# Side-chain swaps in a nanobody against a DinB-like protein

The target was a bacterial DinB-like domain-containing protein.

Target sequence: MKIPAIKKLVETQSIEALREAEEQLINEETPSFEIEGADEGEQLTHVFGAIWILNHMGDHNVDFKTALREFTQKVRISIN

Starting nanobody, numbered sequentially along the chain: QVQLQESGGGLVQPGGSLRLSCAASGFTLSDFFSYWVRQAPEKGLEWVSTIISFGGDTYYKESVKGRFTVSRDNAKNTLYLQMNSLKPEDAAQYYCATYRISEDDEDDTYRGQGTQVTVSS

A model of the two together, with the target as the first chain:
């Protein structure tokens, strides 16, 4: 999961476009815009992250930087 | 030191069921995303299912929707894939995968050795 890939999606796509792309990837169709990822699962992960950030910005009335920080805190892998 | 170990594959008849397991060690599966992918002979990797750690949302490739169920047991640090109504086209090597967050272009995907699912009449 790559932060730059998620940031690009948030900066360049609407939530409606991201939801369409999610559905296209699930249905093995090609989205209308580039989604970075090593496979469809990583591509979906980046789309889900972008949707979460956009929703979080709207729901909590916070800017992109704040929403991204909270997202990265939630997704950090805990290595034992 | 980070490892994922898939198990539970085998030979089943069409219409049969299998439950795959993916045990994680060296890290916690409670991270944001975990997924299943599969690879059949002469095909690339195909995404099968995703589970999101917060909210517990699950997502499925259309061809497996209603037949496969992904779940996670955080206490056992284990991801599951329940496969019902198996078809010959489901035969593949199944892998679980998860991601580490990365600030750069490095591939931080963790994936196990896989477990073979064979469906034959």
């Amino acid at each position: 999961m790559k932060i730059p890939a998620i940031k690009k999606l948030v900066e360049t796509q609407s939530i409606e476009a991201l939801r369409e792309a999610e559905e296209q990837l699930i249905n093995e169709e090609t989205p209308s815009f580039e989604i970075e990822g090593a496979d469809e699962g990583e591509q979906l992960t980046h789309v889900f992250g972008a949707i979460w950030i956009l929703n979080h910005m709207g729901d909590h009335n916070v800017d992109f930087k704040t929403a991204l920080r909270e997202f990265t805190q939630k997704v950090r892998i805990s290595i034992n | 030191q980070v490892q994922l170990q898939e198990s539970g594959g085998g030979l089943v008849q069409p219409g049969g069921s299998l439950r795959l397991s993916c045990a994680a060690s060296g890290f916690t599966l409670s991270d944001f995303f975990s997924y299943w992918v599969r690879q059949a002979p002469e095909k690339g990797l195909e995404w099968v299912s995703t589970i999101i750690s917060f909210g517990g949302d699950t997502y499925y490739k259309e061809s497996v929707k209603g037949r496969f169920t992904v779940s996670r047991d955080n206490a056992k640090n284990t991801l599951y894939l329940q496969m019902n109504s198996l078809k010959p086209e489901d035969a593949a090597q199944y892998y679980c995968a998860t991601y580490r967050i990365s600030e750069d272009d490095e591939d931080d995907t963790y994936r196990g050795q896989g477990t073979q699912v064979t469906v034959s009449s």

All structures and effects on binding were computed, and none was tested by experiment.

## F27I and F33L

In the binder's CDR1, Phe27 rested on target Ile77, and Phe33 on target Met1 and Thr45. The candidate came out behind the starting sequence in the prediction, so that sequence remained the working design. No reliable pose emerged, leaving lost aromatic packing as only a possible cause.

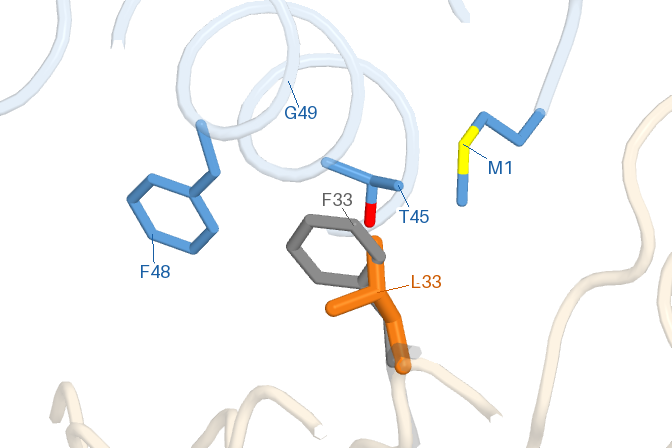
F33L near target Met1, Thr45 and Phe48, with the old side chain gray, the new one orange and target residues blue. Each close-up shows one of several predicted models, with close polar atoms joined by dashes; a bond that most other predictions lack is treated as absent in the text.

## F27L and I101V

Binder Phe27 lay against target Ile77, while Ile101 in CDR3 touched target Met1, Ile3, Thr72 and Val75. The swaps were predicted to be neutral and were not kept. Both smaller residues retained these partners, and binder Val2 reached target Ile79, suggesting that the hydrophobic packing survived.

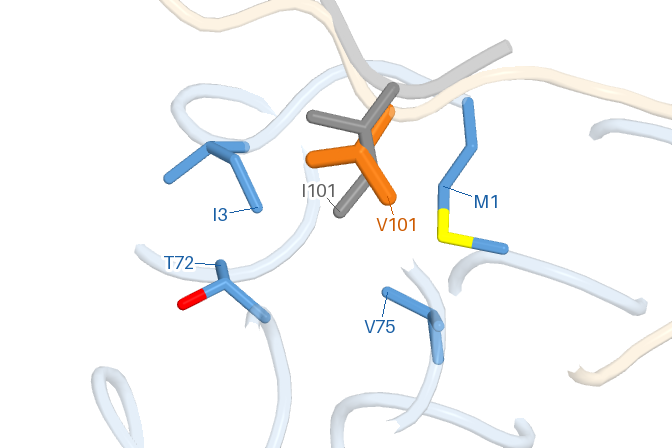
I101V among target Met1, Ile3, Thr72 and Val75.

## G26L and F33W

Gly26 in CDR1 shared a backbone hydrogen bond with target Asn80, and binder Phe33 contacted target Met1 and Thr45. This pair was predicted to be deleterious. The binder could not be placed confidently, though a stiffer loop or an oversized ring may have interfered.

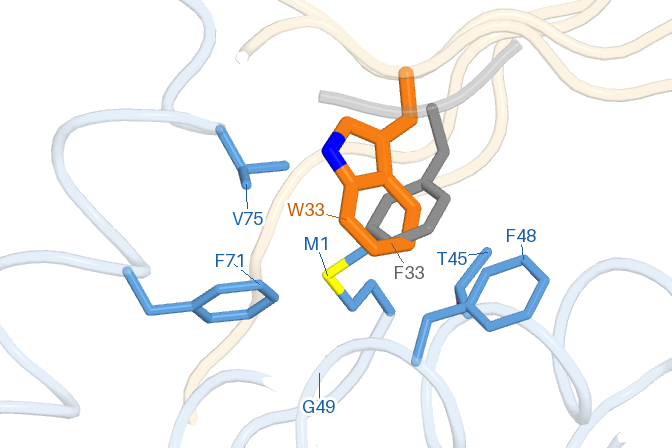
F33W near target Met1, Thr45, Phe48 and Phe71.

## F33T and E106D

Binder Phe33 sat against target Met1 and Thr45, and Glu106 in CDR3 made a backbone hydrogen bond to target Lys2. The prediction put the candidate behind, without a dependable pose. Leucine, tryptophan and threonine at position 33 had each accompanied a decline, hinting at a preference for phenylalanine, although none was tried alone.

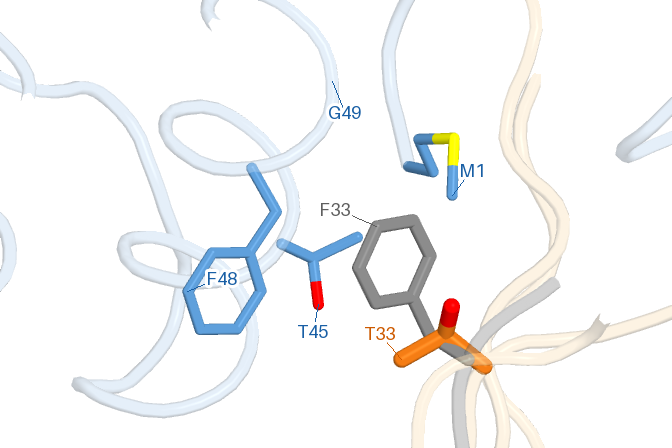
F33T laid onto the earlier design's pose, near target Met1, Thr45 and Phe48.

## Y99T and D104G

In CDR3, Tyr99 contacted target Met1, Gly41, Glu42 and Thr45, hydrogen bonding to Asp39 and the Glu42 backbone. Binder Asp104 grazed target Lys2. The candidate came out ahead in the prediction and became the working design.

Thr99 bonded to the target's Met1 backbone and packed against Met1 and Thr45. Binder Asp108 reached target Lys2 and binder Arg111 formed a salt bridge with target Asp39, while binder Thr28 lost its bond to target Ser78. A smaller residue at 99, a flexible glycine at 104, or both may have let CDR3 settle differently.

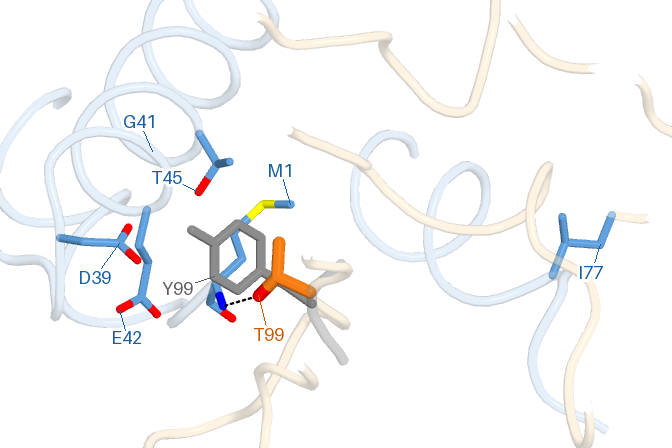
Y99T beside target Met1, Asp39, Glu42 and Thr45.

## Y35F and D108K

Tyr35 in CDR1 hydrogen bonded to target Asp39. Asp108 in CDR3 bonded to the target's Met1 backbone and formed a salt bridge with its Lys2. The swaps were predicted to be strongly deleterious, and the pose was uncertain. Removing the hydroxyl and placing a positive charge beside Lys2 could each have broken a polar anchor.

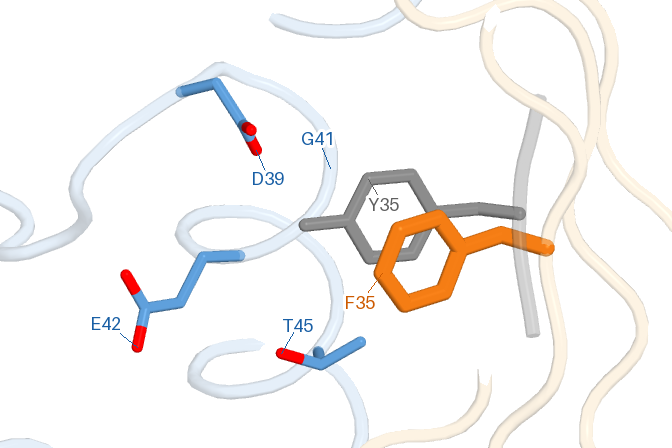
Y35F beside target Asp39 and Gly41.

## T50W and T99W

Thr50 in CDR2 touched target Phe48, and binder Thr99 fitted against target Met1 and Thr45. The candidate fell far behind in the prediction. No trustworthy pose was available, but tryptophan was plausibly too bulky for one or both sites.

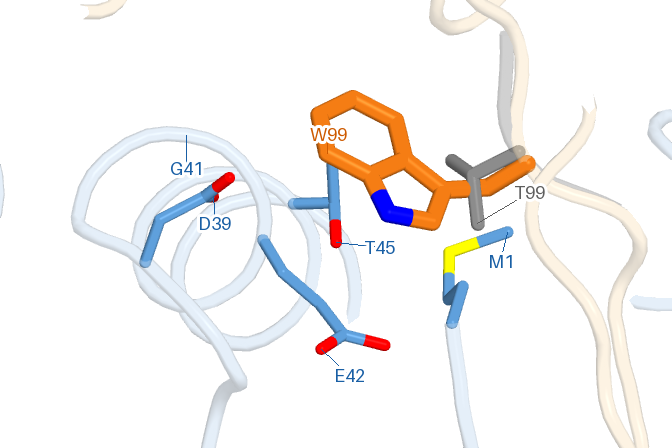
T99W near target Met1, Asp39, Glu42 and Thr45.

## T99R and E103D

Binder Thr99 held the target's Met1 backbone, while Glu103 in CDR3 brushed target Ile3 and Pro4. A strongly deleterious effect was predicted. Arg99 formed salt bridges with target Asp39 and Glu42 but gave up Met1, and binder Tyr35 and Asp108 lost their packing against target Asp39 and Lys2, respectively. The new charge pairs apparently did not repay the displaced contacts.

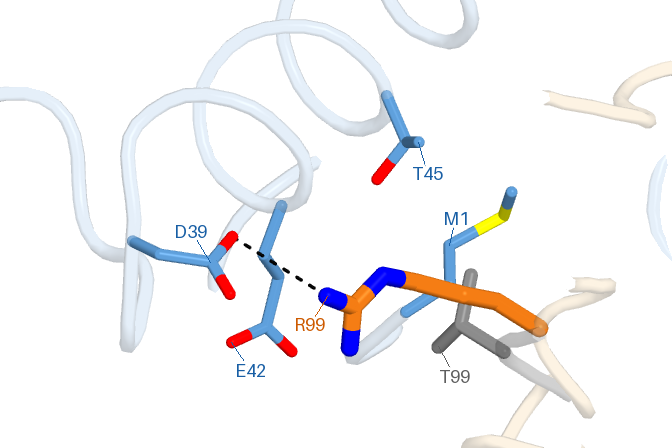
T99R with target Met1, Asp39, Glu42 and Thr45.

## Y35R and D108W

Binder Tyr35 bonded to target Asp39, and binder Asp108 paired with target Lys2. This candidate came out behind in the prediction. Arg35 made a salt bridge with Asp39, but Trp108 found no stable partner and binder Thr99 lost its bond to target Met1. A looser hold on the target's N-terminus may have outweighed the gain.

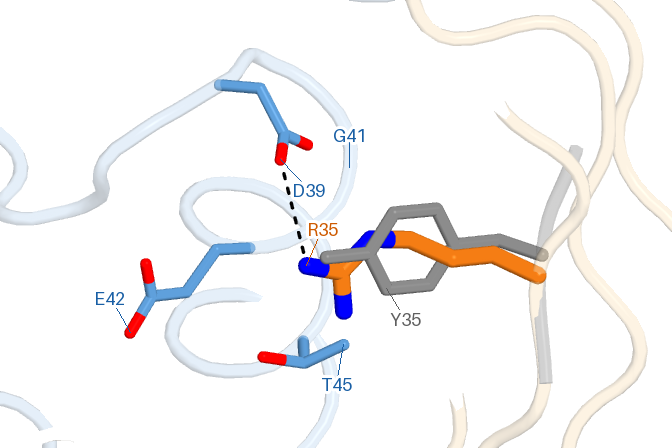
Y35R beside target Asp39, Gly41 and Glu42.

## D31Y and S102R

Asp31 in CDR1 skimmed target Val75 and Ser78, and Ser102 in CDR3 paired its backbone with those of target Met1 and Ile3. The swaps were predicted to be deleterious. Tyr31 stayed peripheral, Arg102 lost the backbone pairing, and binder Asp108 lost its bond to Met1. The long arginine may have shifted CDR3, since even backbone bonds depend on the side chain fitting.

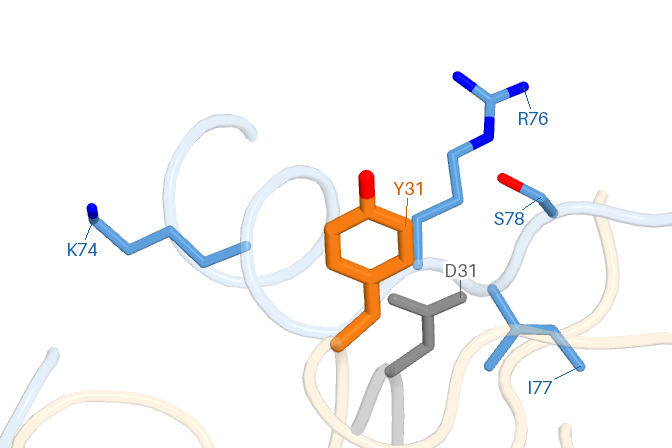
D31Y near target Lys74, Arg76, Ile77 and Ser78.

## F54Y and I101L

Phe54 in CDR2 lay against target Trp52, Phe71, Lys74 and Val75, and binder Ile101 against target Ile3, Phe71, Thr72 and Val75. The pair was predicted to be beneficial and joined the working design. Tyr54 kept the same partners, while Leu101 traded Val75 for target Met1. Leucine's branching may have suited this largely nonpolar patch, or the added hydroxyl may have suited a partly exposed ring.

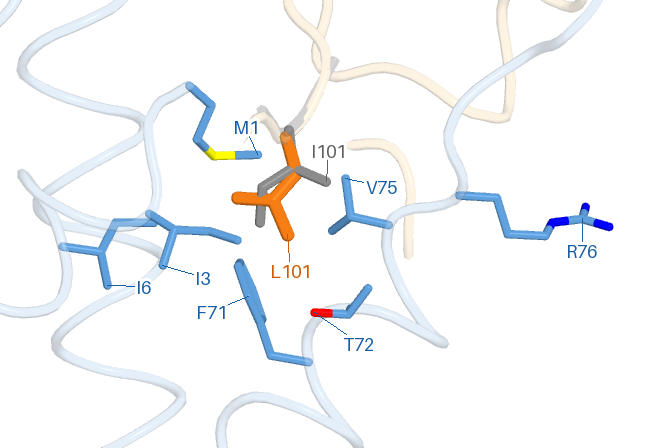
I101L among target Met1, Ile3, Phe71, Thr72 and Val75.

## T99D and G104W

Binder Thr99 bonded to target Met1 and touched Thr45, while binder Gly104 grazed target Lys2 and Pro4. The prediction placed the candidate far behind and gave no reliable pose. Asp99 may have been repelled by target Asp39 and Glu42, and tryptophan may have constrained the loop.

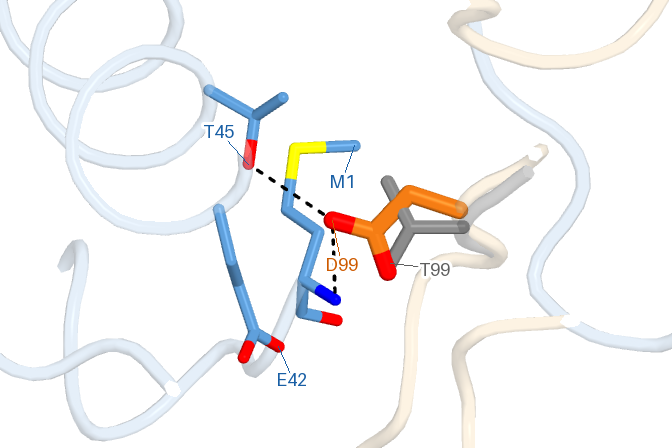
T99D near target Met1, Glu42 and Thr45.

## L101R and G104D

Binder Leu101 nestled among target Met1, Ile3, Phe71 and Thr72, with binder Gly104 at the interface's edge. These swaps were predicted to be strongly deleterious. Asp104 remained marginal, and both Arg101 and binder Tyr54 lost target Phe71. Putting a charge into a hydrophobic patch was a likely cost.

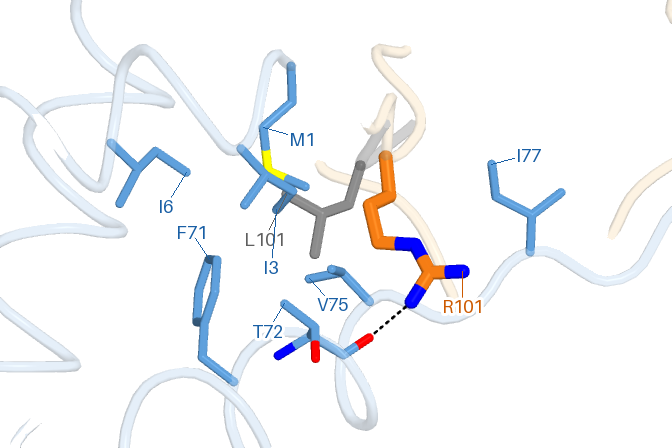
L101R among target Met1, Ile3, Phe71 and Thr72.

## S53W and D108Y

Ser53 in CDR2 lightly touched target Lys74 and Val75, and binder Asp108 engaged target Met1 and Lys2. The candidate finished behind in the prediction. Trp53 packed against Lys74 and Val75, but binder Tyr54 lost target Phe71 and Val75, and Tyr108 made no lasting contact. The tryptophan may have displaced its neighbor, compounding the loss of the Lys2 salt bridge.

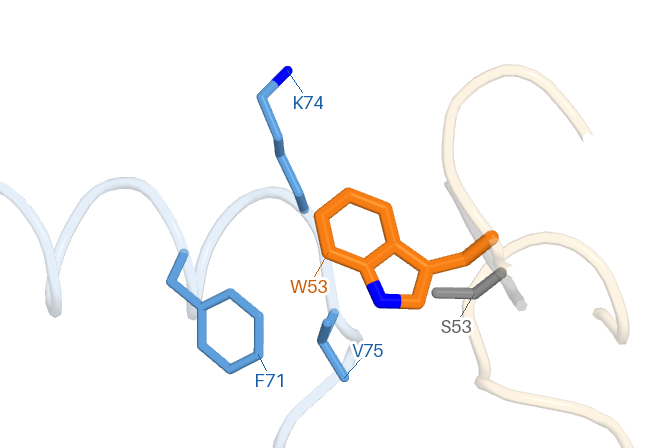
S53W beside target Phe71, Lys74 and Val75.

## Y54F and T109D

Binder Tyr54 covered target Trp52, Phe71, Lys74 and Val75, while Thr109 in CDR3 just reached target Met1 and Glu42. In the prediction, this pair came out far behind. Phe54 kept only Trp52 and Lys74, Asp109 bonded to the Met1 backbone but sat near Glu42, and binder Tyr35 lost target Asp39. Since earlier working designs had tolerated Phe54, repulsion between the acids probably contributed.

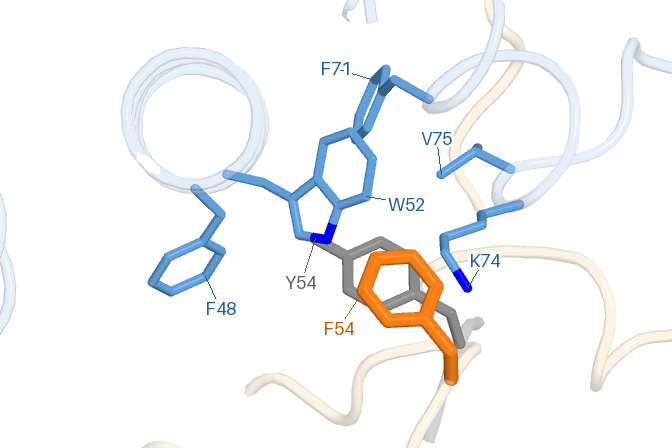
Y54F near target Trp52, Phe71, Lys74 and Val75.

## E103D and G104Y

Binder Glu103 brushed target Ile3 and Pro4, and binder Gly104 brushed target Lys2 and Pro4. The predicted effect was deleterious. Both new residues also made only glancing contacts, which did not explain the result.

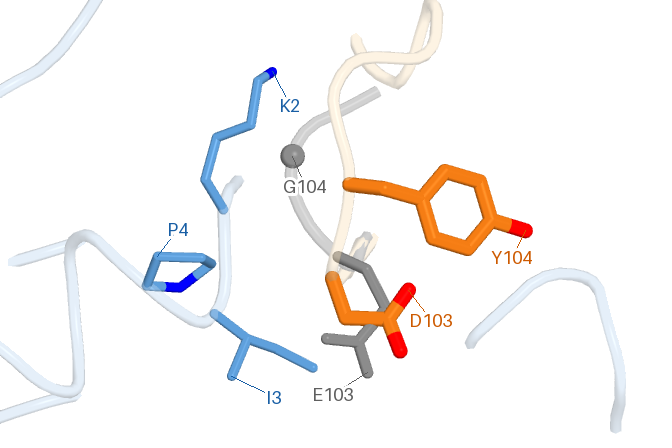
G104Y and E103D near target Lys2, Ile3 and Pro4.

## D31G and D57E

Binder Asp31 now rested on target Arg76, whereas Asp57 in CDR2 had no consistent partner. The candidate came out ahead in the prediction, and both swaps were carried forward. Gly31 only skimmed target Val75 to Ile77, and Glu57 remained free. Binder Thr109 gained a hydrogen bond to target Glu42, while binder Asp108 lost its bond to target Met1. Any benefit was probably indirect, perhaps a small repositioning allowed by glycine.

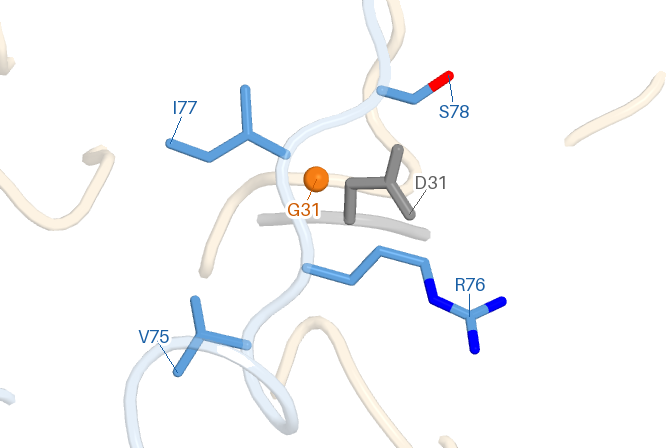
D31G beside target Val75, Arg76, Ile77 and Ser78.

## G31D and Y54E

Binder Gly31 bordered target Val75 to Ile77, and binder Tyr54 lay on target Phe71, Lys74 and Val75. The swaps were predicted to be deleterious. Asp31 made only faint contacts and Glu54 no steady ones. Backbone bonds to target Ser78 and Met1 returned elsewhere, but apparently did not offset the loss of the ring's packing and of binder Thr109's bond.

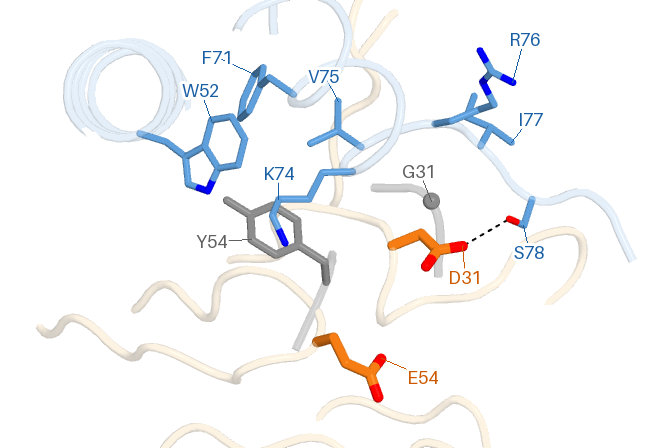
Y54E and G31D near target Phe71, Lys74, Val75 and Arg76.

## G31Q and R100V

Binder Gly31 sat lightly against target Val75 to Ile77, and Arg100 in CDR3 shared a backbone bond with target Met1. The candidate landed far behind in the prediction. Val100 kept that bond and added packing against target Ile77, Gln31 stayed peripheral, and binder Thr109 lost its bond to target Glu42. These changes did not account for so large a decline.

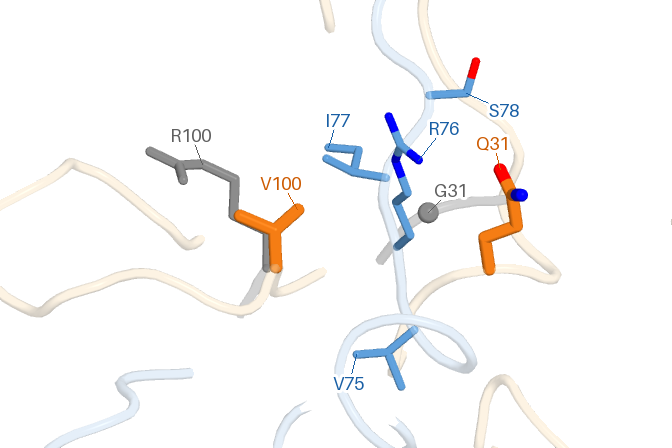
G31Q and R100V near target Val75, Arg76, Ile77 and Ser78.

## The final design and what the target favored

The best design carried D31G, F54Y, D57E, Y99T, I101L and D104G. It came out far ahead of the start in the prediction, with moderate confidence in its modeled interface.

Final sequence: QVQLQESGGGLVQPGGSLRLSCAASGFTLSGFFSYWVRQAPEKGLEWVSTIISYGGETYYKESVKGRFTVSRDNAKNTLYLQMNSLKPEDAAQYYCATTRLSEGDEDDTYRGQGTQVTVSS

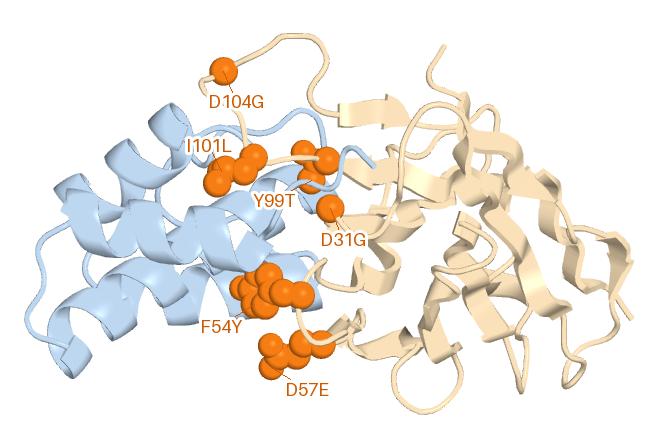
The final complex, with the target pale blue, the binder pale orange and side chains that differ from the start as orange spheres.

Because swaps came in pairs, preferences at single positions remained inferences. The predictions favored a CDR3 that held the target's N-terminus through the backbones of binder Arg100 and Ser102, with a small, neutral threonine at 99, an aliphatic residue such as leucine at 101, and an aspartate at 108 facing target Lys2. They also favored aromatics at binder positions 33, 35 and 54: phenylalanine against target Met1 and Thr45, tyrosine bonded to target Asp39, and tyrosine over target Phe71, Lys74 and Val75. Glycine appeared to suit peripheral positions 31 and 104. Binder Trp47, Tyr59 and Lys61 also supported the interface but were never varied.

The predictions disfavored bulk or charge at binder position 99, arginine at 101 or 102, acids at 54 or 109, and replacement of Phe33, Tyr35 or Asp108. New salt bridges and extra packing were not favored where they displaced these anchors.